A binder for this site had to cover a patch of leucine, valine, proline and threonine side chains while accommodating the acidic and basic groups around it. Burying nonpolar surface is generally favorable, but burying a charge without a partner is costly. The site belonged to an anti-anti-sigma regulatory factor from Actinomadura, possibly a single domain of it, and the binder was a helical miniprotein of 91 residues.

Target sequence: MRTPFTTPSGISVKFSPRQTVLRLPAVFGLANYDDLRDCSRRLLDDGTPAMVLDLTGCEYCDPSTMEAILRLHIHVSEVDTPLSLRLPASGTVPRVCATTGVSRVVPVEETGADGPPTHLHGRFRR

Starting binder sequence: LEEILKLLEQMRDEGFNEETEVLILKILRKYREVAKDLSEEIQRKINDVLFELIDLVGDLMEEGLSEEEIARRYSEQMDEIIKKFKEIISQ

Structure prediction before any mutation:
């Protein structure tokens, strides 16, 4: 079992037998982009059964970081490693993911009991 | 930044269609390539405009408006977005 660690930009990595979870800090911005790219490549090279990108603690994202998620999707597809997203129940992050097509391309895990705002919930029904 | 402006103008000129999402992603890619060279103040201003763009497209995707009303709101709001972007890059 590998020891969990945190990257310099604050991405938390935790290991389990089924998956590796990368949790983004409250702000997902350009400062995290290189860390995410480098960390995820190393984890994929070392081998993992699945990868989860956890944005549930994320309060803000630069819109351009959606491209980082799509690049990760391409890399995991190259090595046949499943990738999924955990999104906050509401707010800007799920809206940006939906509008940019990220949540259509990368499977989104269903979240627990928190209800989304009706506004945003309606936007994701398609 | 001029490449991003050209993409925004392309979005406005082509209207709301199946390629709108692709153009947004191109804009986001181009911005990411240059954003680190910009001051934090300019970055925040551009992010605000990009959120307005994303909000516009997301709203029009979900609302059950006629194609005529979608086109009218899209054209009007894209003009405003482009104006704000031009003001930011002219600094």
């Amino acid at each position: 079992m590998r020891t969990p660690f945190t990257t310099p930009s604050g991405i938390s990595v935790k290991f389990s037998p089924r998956q590796t979870v990368l949790r983004l800090p409250a702000v997902f911005g350009l400062a995290n982009y290189d860390d995410l790219r480098d960390c995820s490549r190393r984890l994929l090279d070392d081998g993992t059964p699945a990868m989860v990108l956890d944005l549930t603690g994320c309060e803000y994202c630069d819109p351009s970081t959606m491209e980082a998620i799509l690049r990760l999707h391409i890399h995991v597809s190259e090595v046949d490693t499943p990738l999924s997203l955990r999104l906050p129940a509401s707010g800007t992050v799920p809206r940006v993911c939906a509008t940019t097509g990220v949540s259509r391309v990368v499977p989104v895990e269903e979240t627990g009991a928190d209800g989304p705002p009706t506004h945003l919930h309606g936007r994701f029904r398609r | 930044l001029e490449e991003i402006l050209k993409l925004l103008e392309q979005m406005r000129d082509e209207g709301f269609n199946e390629e709108t999402e692709v153009l947004i992603l191109k804009i986001l890619r181009k911005y990411r390539e240059v954003a680190k060279d910009l001051s934090e103040e300019i970055q925040r201003k551009i992010n605000d405009v990009l959120f307005e763009l994303i909000d516009l497209v997301g709203d029009l995707m979900e609302e059950g408006l006629s194609e005529e009303e979608i086109a009218r709101r899209y054209s009007e709001q894209m003009d405003e977005i482009i104006k704000k972007f031009k003001e930011i890059i002219s600094q």

All structures and outcomes here were computed rather than measured, and may not reflect real binding.

The starting binder met the target with its second and third helices. Its L28, L50, F51 and I54 gathered around target P63, while its E21, R29, K36 and D55 formed salt bridges with target R104, E67, D34 and R95, respectively. Each variant was made from the best design so far, called the reference, and compared with it.

## Variant 1: positions 32 and 55

For the variant with R to T at position 32 and D to E at position 55, predicted binding improved. Binder R32 had paired with target E67 but lay near the like charge of R71. Threonine kept the contact with target Y33, packed against E67 and hydrogen-bonded to S64. Binder E55 only grazed target R95, the former partner of D55. Relief of repulsion may have outweighed the lost salt bridges, although neither edit was tested alone. Both entered the reference.

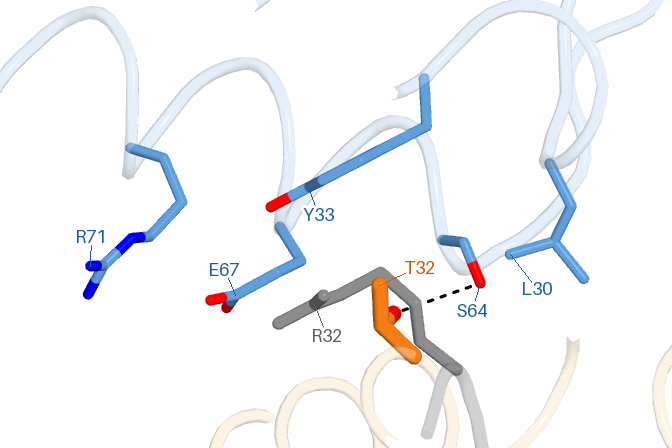
R to T at position 32 near target Y33, S64, E67 and R71, with the old side chain gray, the new one orange and target residues blue. In every panel, a dashed line is a polar contact in that particular model; some don't hold up in repeat predictions, and the text doesn't count them.

## Variant 2: position 28

Under L to M at position 28, computed affinity went down. Leucine in the binder's second helix had rested on target P63, and methionine reached M66 and T100 as well. The wider contact did not explain the loss, though ordering a more flexible side chain may have carried a cost. L28 stayed.

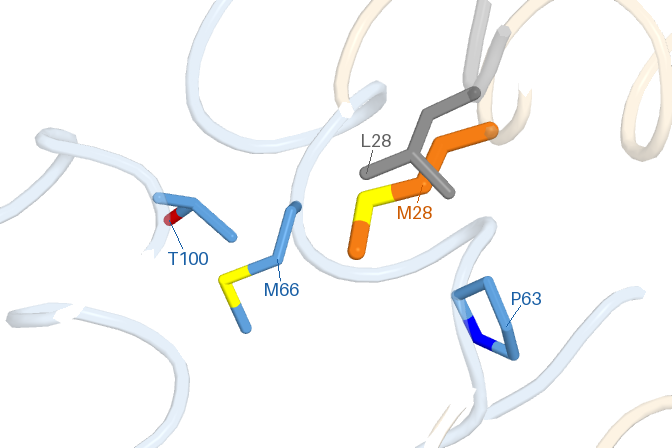
L to M at position 28, with target P63, M66 and T100.

## Variant 3: position 36

With K to R at position 36, modelled binding was comparable to that of the reference. Arginine preserved lysine's salt bridge to target D34 and added packing on L30. Either positive side chain seemed able to serve the aspartate, and K36 was retained.

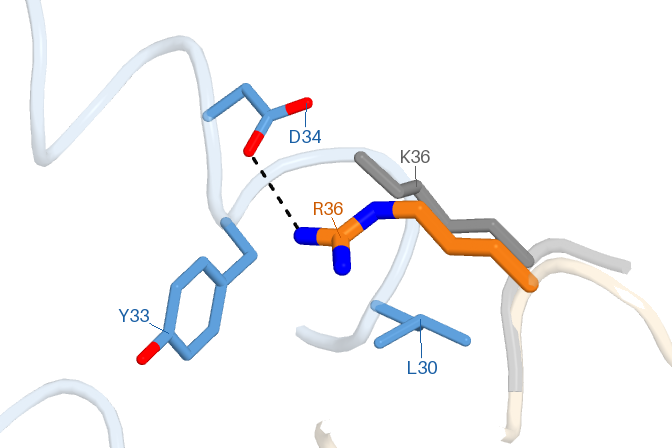
K to R at position 36, with target L30, Y33 and D34.

## Variant 4: positions 36 and 61

Our model estimated that K to Y at position 36, with M to A at position 61, diminished binding. Tyrosine lay against target L30, Y33 and D34, but replaced the salt bridge to D34 with a hydrogen bond. Binder A61 touched target R123 and F124, whereas methionine had made no consistent contact. The lost charge pair was a plausible but unisolated cause, and neither edit was kept.

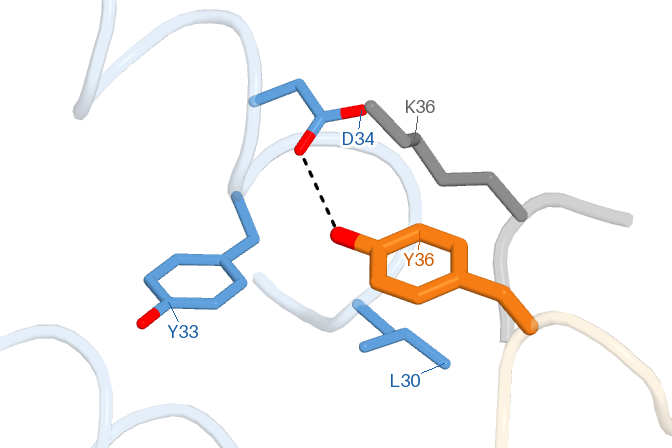
K to Y at position 36, with target L30, Y33 and D34.

## Variant 5: position 25

L to F at position 25 was expected to lower affinity for the target. Binder L25 had contacted target L70, and the ring extended to M66, T100 and V102. These largely nonpolar contacts gave no evident reason for the loss; perhaps the ring fitted awkwardly among the reference's other side chains. The edit was set aside.

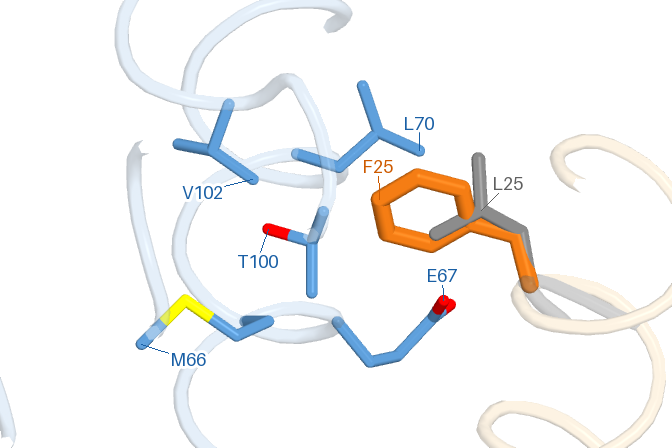
L to F at position 25 near target M66, L70, T100 and V102, with the old binder laid onto the new pose.

## Variant 6: position 51

After F to A at position 51, the binder showed a large loss in predicted affinity, and no reliable complex emerged. The ring had projected from the third helix onto target Y60, D62, P63 and V96. A methyl group could not span that surface, suggesting that the ring was an anchor. F51 stayed.

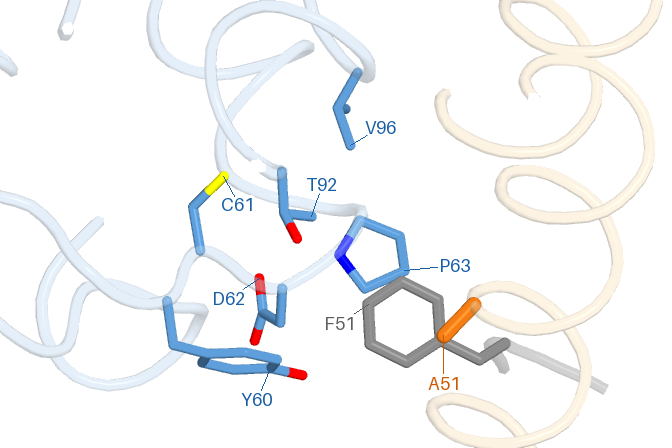
F to A at position 51, with target Y60, D62, P63 and V96.

## Variant 7: positions 21, 24, 29 and 43

For the variant with E to K at position 21, I to V at position 24, R to K at position 29 and Q to K at position 43, predicted binding deteriorated sharply. In the reference, these residues had met target R104, T100, E67 and L30, respectively, the T100 contact being faint. The variant could not be placed with confidence and was dropped. Turning R104's acidic partner into a like charge may have contributed, but the edits could not be separated.

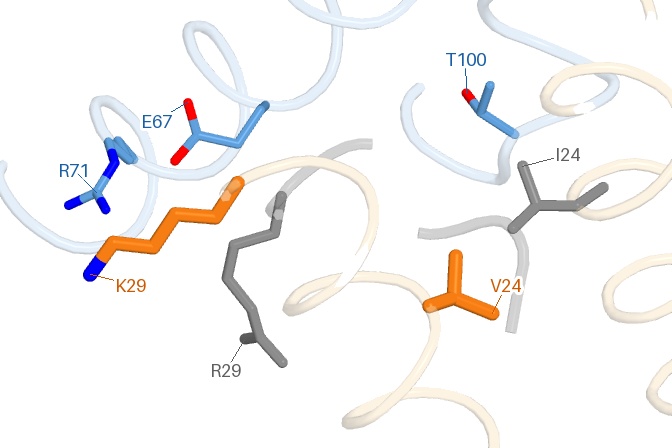
R to K at position 29 and I to V at position 24, with target E67, R71 and T100.

## Variant 8: position 25

Under L to S at position 25, modelled affinity fell. Serine hydrogen-bonded to the backbone of target T100 but gave up leucine's packing on L70. A small polar group was probably poor compensation for nonpolar cover, so L25 remained.

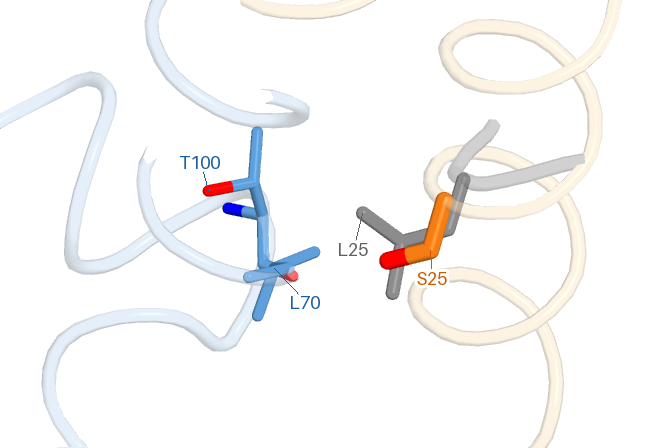
L to S at position 25, with target L70 and T100.

## Variant 9: position 50

With L to F at position 50, binding was predicted to be better. Both side chains packed on target P63, but an aromatic face is well suited to a proline ring, which may explain the gain. Elsewhere, binder M61 settled onto target T99 and binder T32 left target Y33. F50 was carried into the new reference.

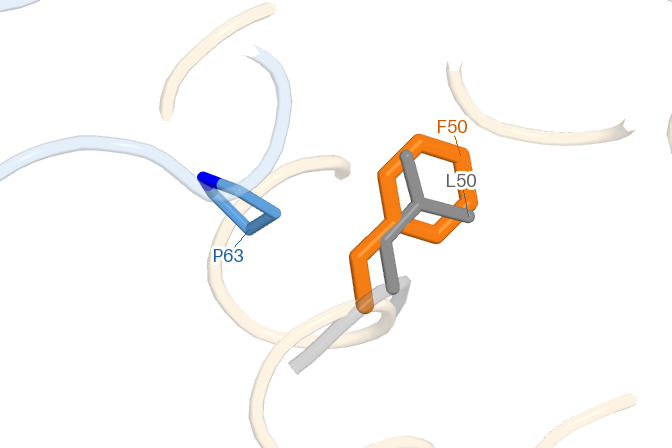
L to F at position 50, with target P63.

## Variant 10: position 21

Our model estimated that E to L at position 21 greatly diminished binding. Glutamate had packed on target T100 and paired with R104, whereas leucine merely brushed T99 and T100. Binder M61 also lost target T99. In this background, leucine apparently supplied too little packing to replace the salt bridge, and the edit was not adopted.

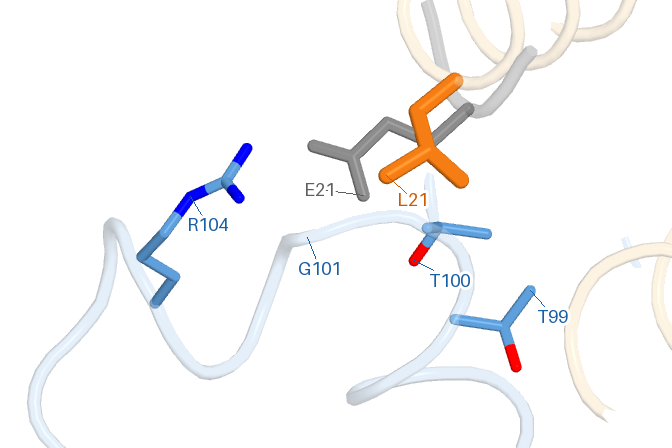
E to L at position 21, with target T99, T100 and R104.

## Variant 11: position 58

G to E at position 58 was expected to reduce affinity. Glycine had lain lightly against target T99, and glutamate formed a salt bridge with R95. However, the binder shifted: its F51 lost target D62 and P63, and its M61 lost target T99, despite new contacts along the second helix. The charge pair seemed to come at the expense of central packing, and G58 stayed.

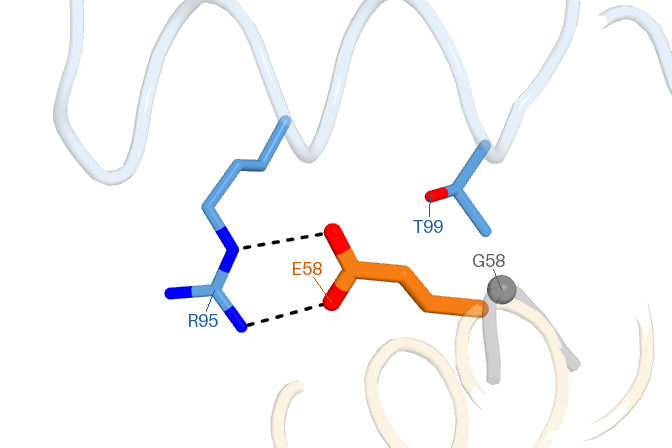
G to E at position 58 near target R95 and T99, with the old binder laid onto the new pose.

## Variant 12: positions 58 and 61

After G to N at position 58 and M to H at position 61, computed affinity was below that of the reference. Asparagine hydrogen-bonded to target T99, but histidine failed to keep methionine's packing there, and binder F51 again lost target D62. Both replacements of G58 had thus disturbed the anchor, hinting at limited room, although histidine could also have been responsible here. Neither edit was kept.

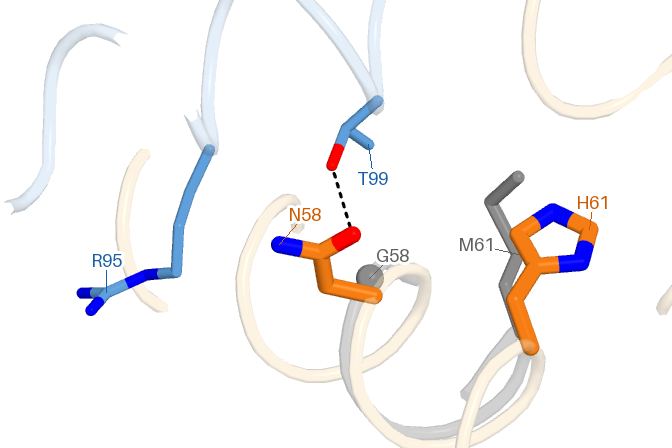
G to N at position 58 and M to H at position 61, with target R95 and T99.

## Variant 13: position 31

For the variant with Y to E at position 31, predicted binding deteriorated. Tyrosine had covered target L30, whereas glutamate lay against P63, a poor partner for a charge. Amid other rearrangements, binder L25 lost target L70 and binder F51 lost target D62. The aromatic ring probably suited this nonpolar surface better, and it was retained.

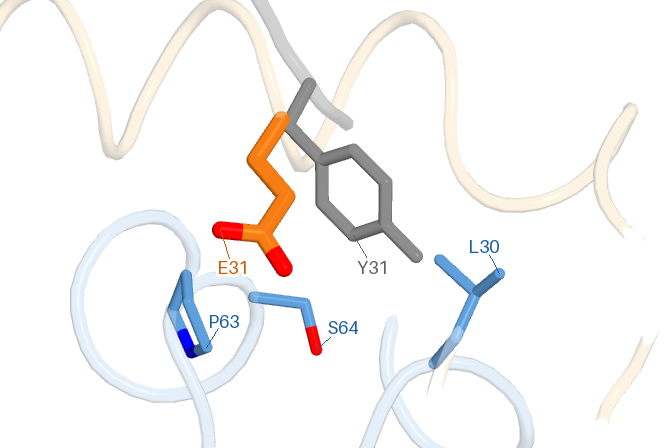
Y to E at position 31, with target L30, P63 and S64.

## Variant 14: positions 28, 50, 57 and 61

Under L to T at position 28, F to L at position 50, V to I at position 57 and M to E at position 61, modelled affinity went down. Binder T28 and L50 still met target P63, and binder I57 still met target T99, but E61 lost methionine's contact. Undoing the favorable edit at position 50 probably contributed, and thinner cover from threonine may have added to it. The reference stood.

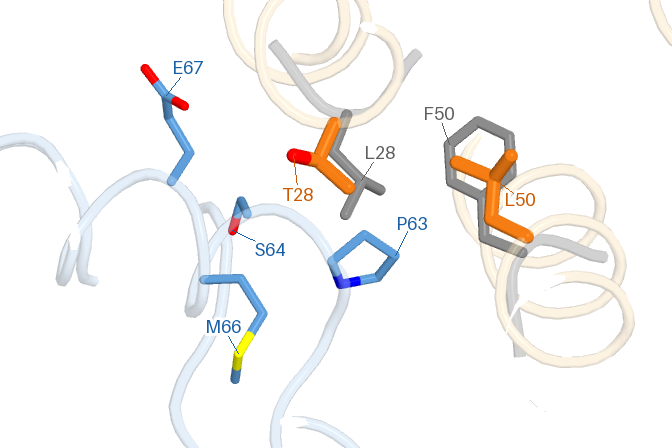
L to T at position 28 and F to L at position 50, with target P63, S64, M66 and E67.

## Variant 15: positions 21, 25, 54 and 61

With E to L at position 21, L to F at position 25, I to V at position 54 and M to R at position 61, predicted binding was much poorer. No dependable arrangement was found. The first two edits had each been unfavorable alone, while the others shortened binder I54, which had covered target P63, V96 and T99, and placed a charge where binder M61 had met target T99. No single cause could be assigned, and the set was discarded.

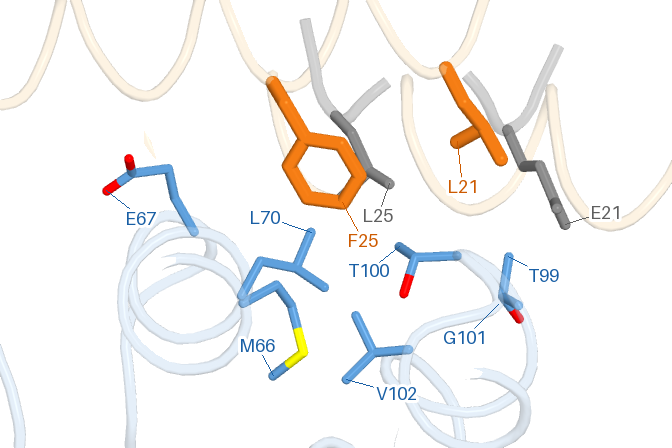
L to F at position 25 and E to L at position 21, with target M66, L70, T100 and V102.

## Variant 16: positions 29, 43, 51 and 54

Our model estimated that R to H at position 29, Q to M at position 43, F to E at position 51 and I to F at position 54 together severely diminished binding. The complex could not be modelled confidently. Previously, binder R29 had touched target E67, Q43 had skimmed target L30, and F51 and I54 had shared target P63 and V96. Replacing the anchoring ring with an acid near target D62 was a likely cause, consistent with the alanine result, but was not isolated. None was kept.

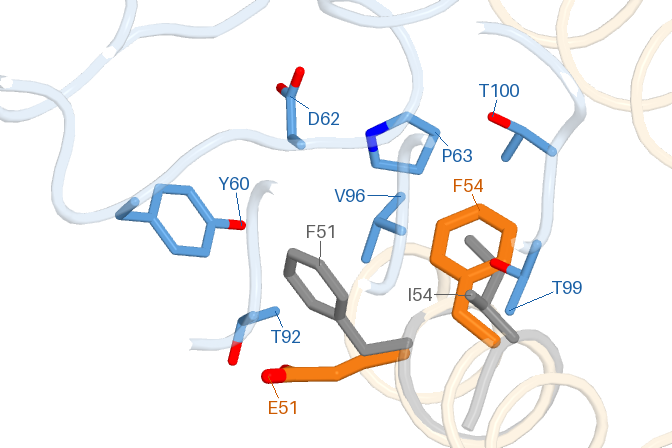
I to F at position 54 and F to E at position 51, with target Y60, D62, P63, V96 and T99.

## Variant 17: positions 21, 25, 35 and 51

The combination of E to L at position 21, L to F at position 25, A to G at position 35 and F to W at position 51 was expected to raise affinity greatly. Tryptophan kept contact with target D62 and P63, left Y60 and V96, and reached M66, T92 and V93. It also hydrogen-bonded to the backbone of target C61, which phenylalanine's ring could not do.

Binder F25 lay across target M66, E67 and L70. Binder L21 packed on target T100 without the salt bridge to R104, and G35 eased away from target L30. Because L21 and F25 had each been unfavorable alone, W51 or G35 may have reseated the binder in a way that accommodated them. No edit could be credited individually, and all four entered the reference.

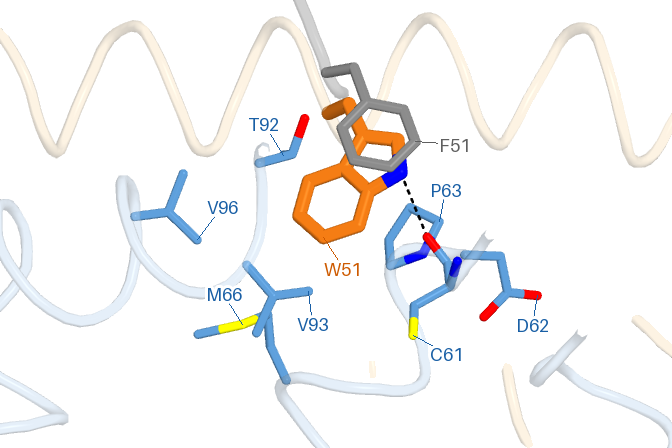
F to W at position 51, with target C61, D62, P63, M66, T92 and V93.

## Variant 18: positions 50 and 79

After Q replaced F at position 50 and S replaced D at position 79, the binder showed a large loss in computed affinity. Glutamine still touched target P63, but with a polar side chain in place of an aromatic face. Binder W51 traded target V93 for V96, and M61 lost target T100. Position 79, in the fourth helix, had no lasting target contact either way, so position 50 was the likelier cause, although an effect on the fold remained possible. Both edits were rejected.

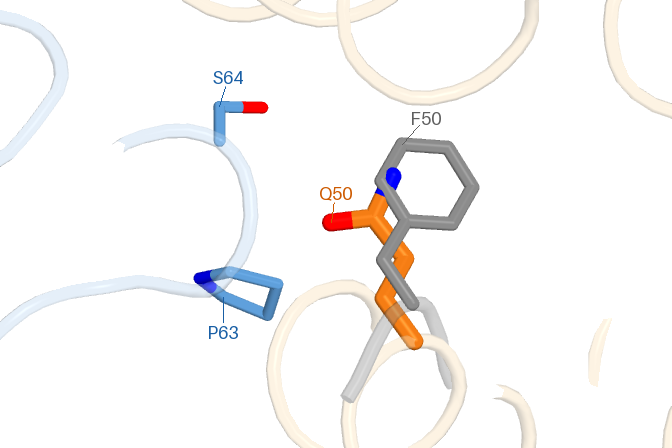
F to Q at position 50, with target P63 and S64.

## Variant 19: positions 29 and 47

For the variant with R to K at position 29 and N to K at position 47, predicted binding deteriorated markedly. Binder K29 scarcely reached target E67 and R71, on which arginine had packed. Binder K47 kept asparagine's contacts with target D62 and P63 and gained a salt bridge to D62. However, binder W51 lost its hydrogen bond to target C61, and Q43 lost target L30. These losses may have outweighed the charge pair, and neither edit was kept.

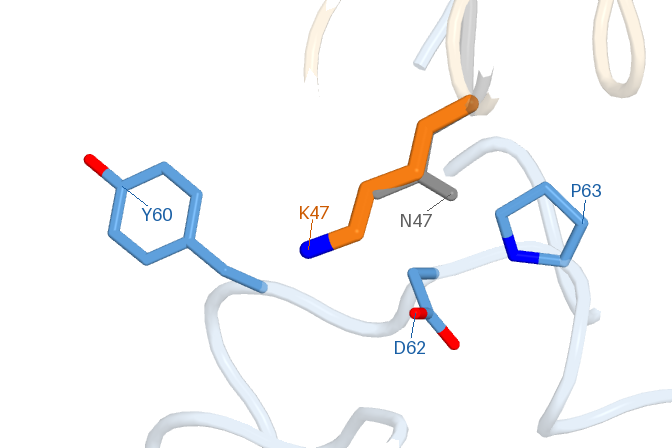
N to K at position 47, with target Y60, D62 and P63.

## What the target favored

The best design was variant 17, with a confidently modelled interface and much stronger predicted binding than the start. It carried L21, F25, T32, G35, F50, W51 and E55.

Final binder sequence: LEEILKLLEQMRDEGFNEETLVLIFKILRKYTEVGKDLSEEIQRKINDVFWELIELVGDLMEEGLSEEEIARRYSEQMDEIIKKFKEIISQ

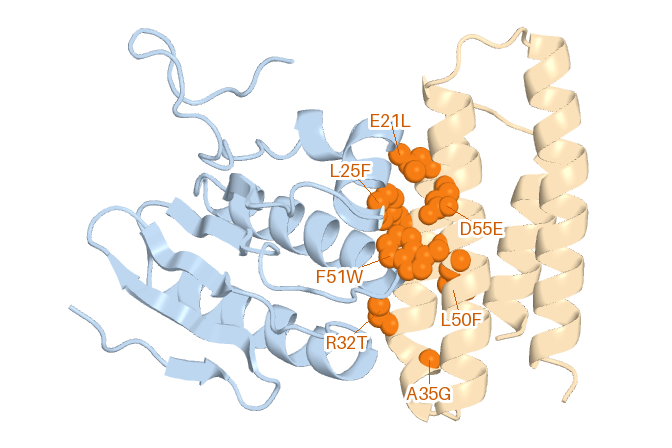
The whole final complex, with the target pale blue, the binder pale orange and side chains that differ from the start as orange spheres.

The predictions favored an interface built around target P63. Binder position 51 called for a large aromatic group, with tryptophan in the best design supplying both packing and a backbone hydrogen bond. Position 50 favored phenylalanine, and position 28 favored leucine over methionine. Binder I54 covered target V96, and Y31 covered target L30. L21 and F25 added nonpolar contact at target T100 and L70, but were favorable only as part of the set containing W51 and G35.

Around this center, the predictions favored a positive side chain at binder position 36 for target D34. The best design also paired E55 with target R95, laid R29 against target E67, and kept small residues at positions 32 and 58.

The predictions argued against shrinking the ring at position 51, placing polar groups at positions 25, 31 or 50, and adding salt bridges that disturbed the anchor, as appeared to happen at positions 47 and 58. Extra contacts alone were a poor guide to predicted affinity, and each side chain had to be judged with its neighbors.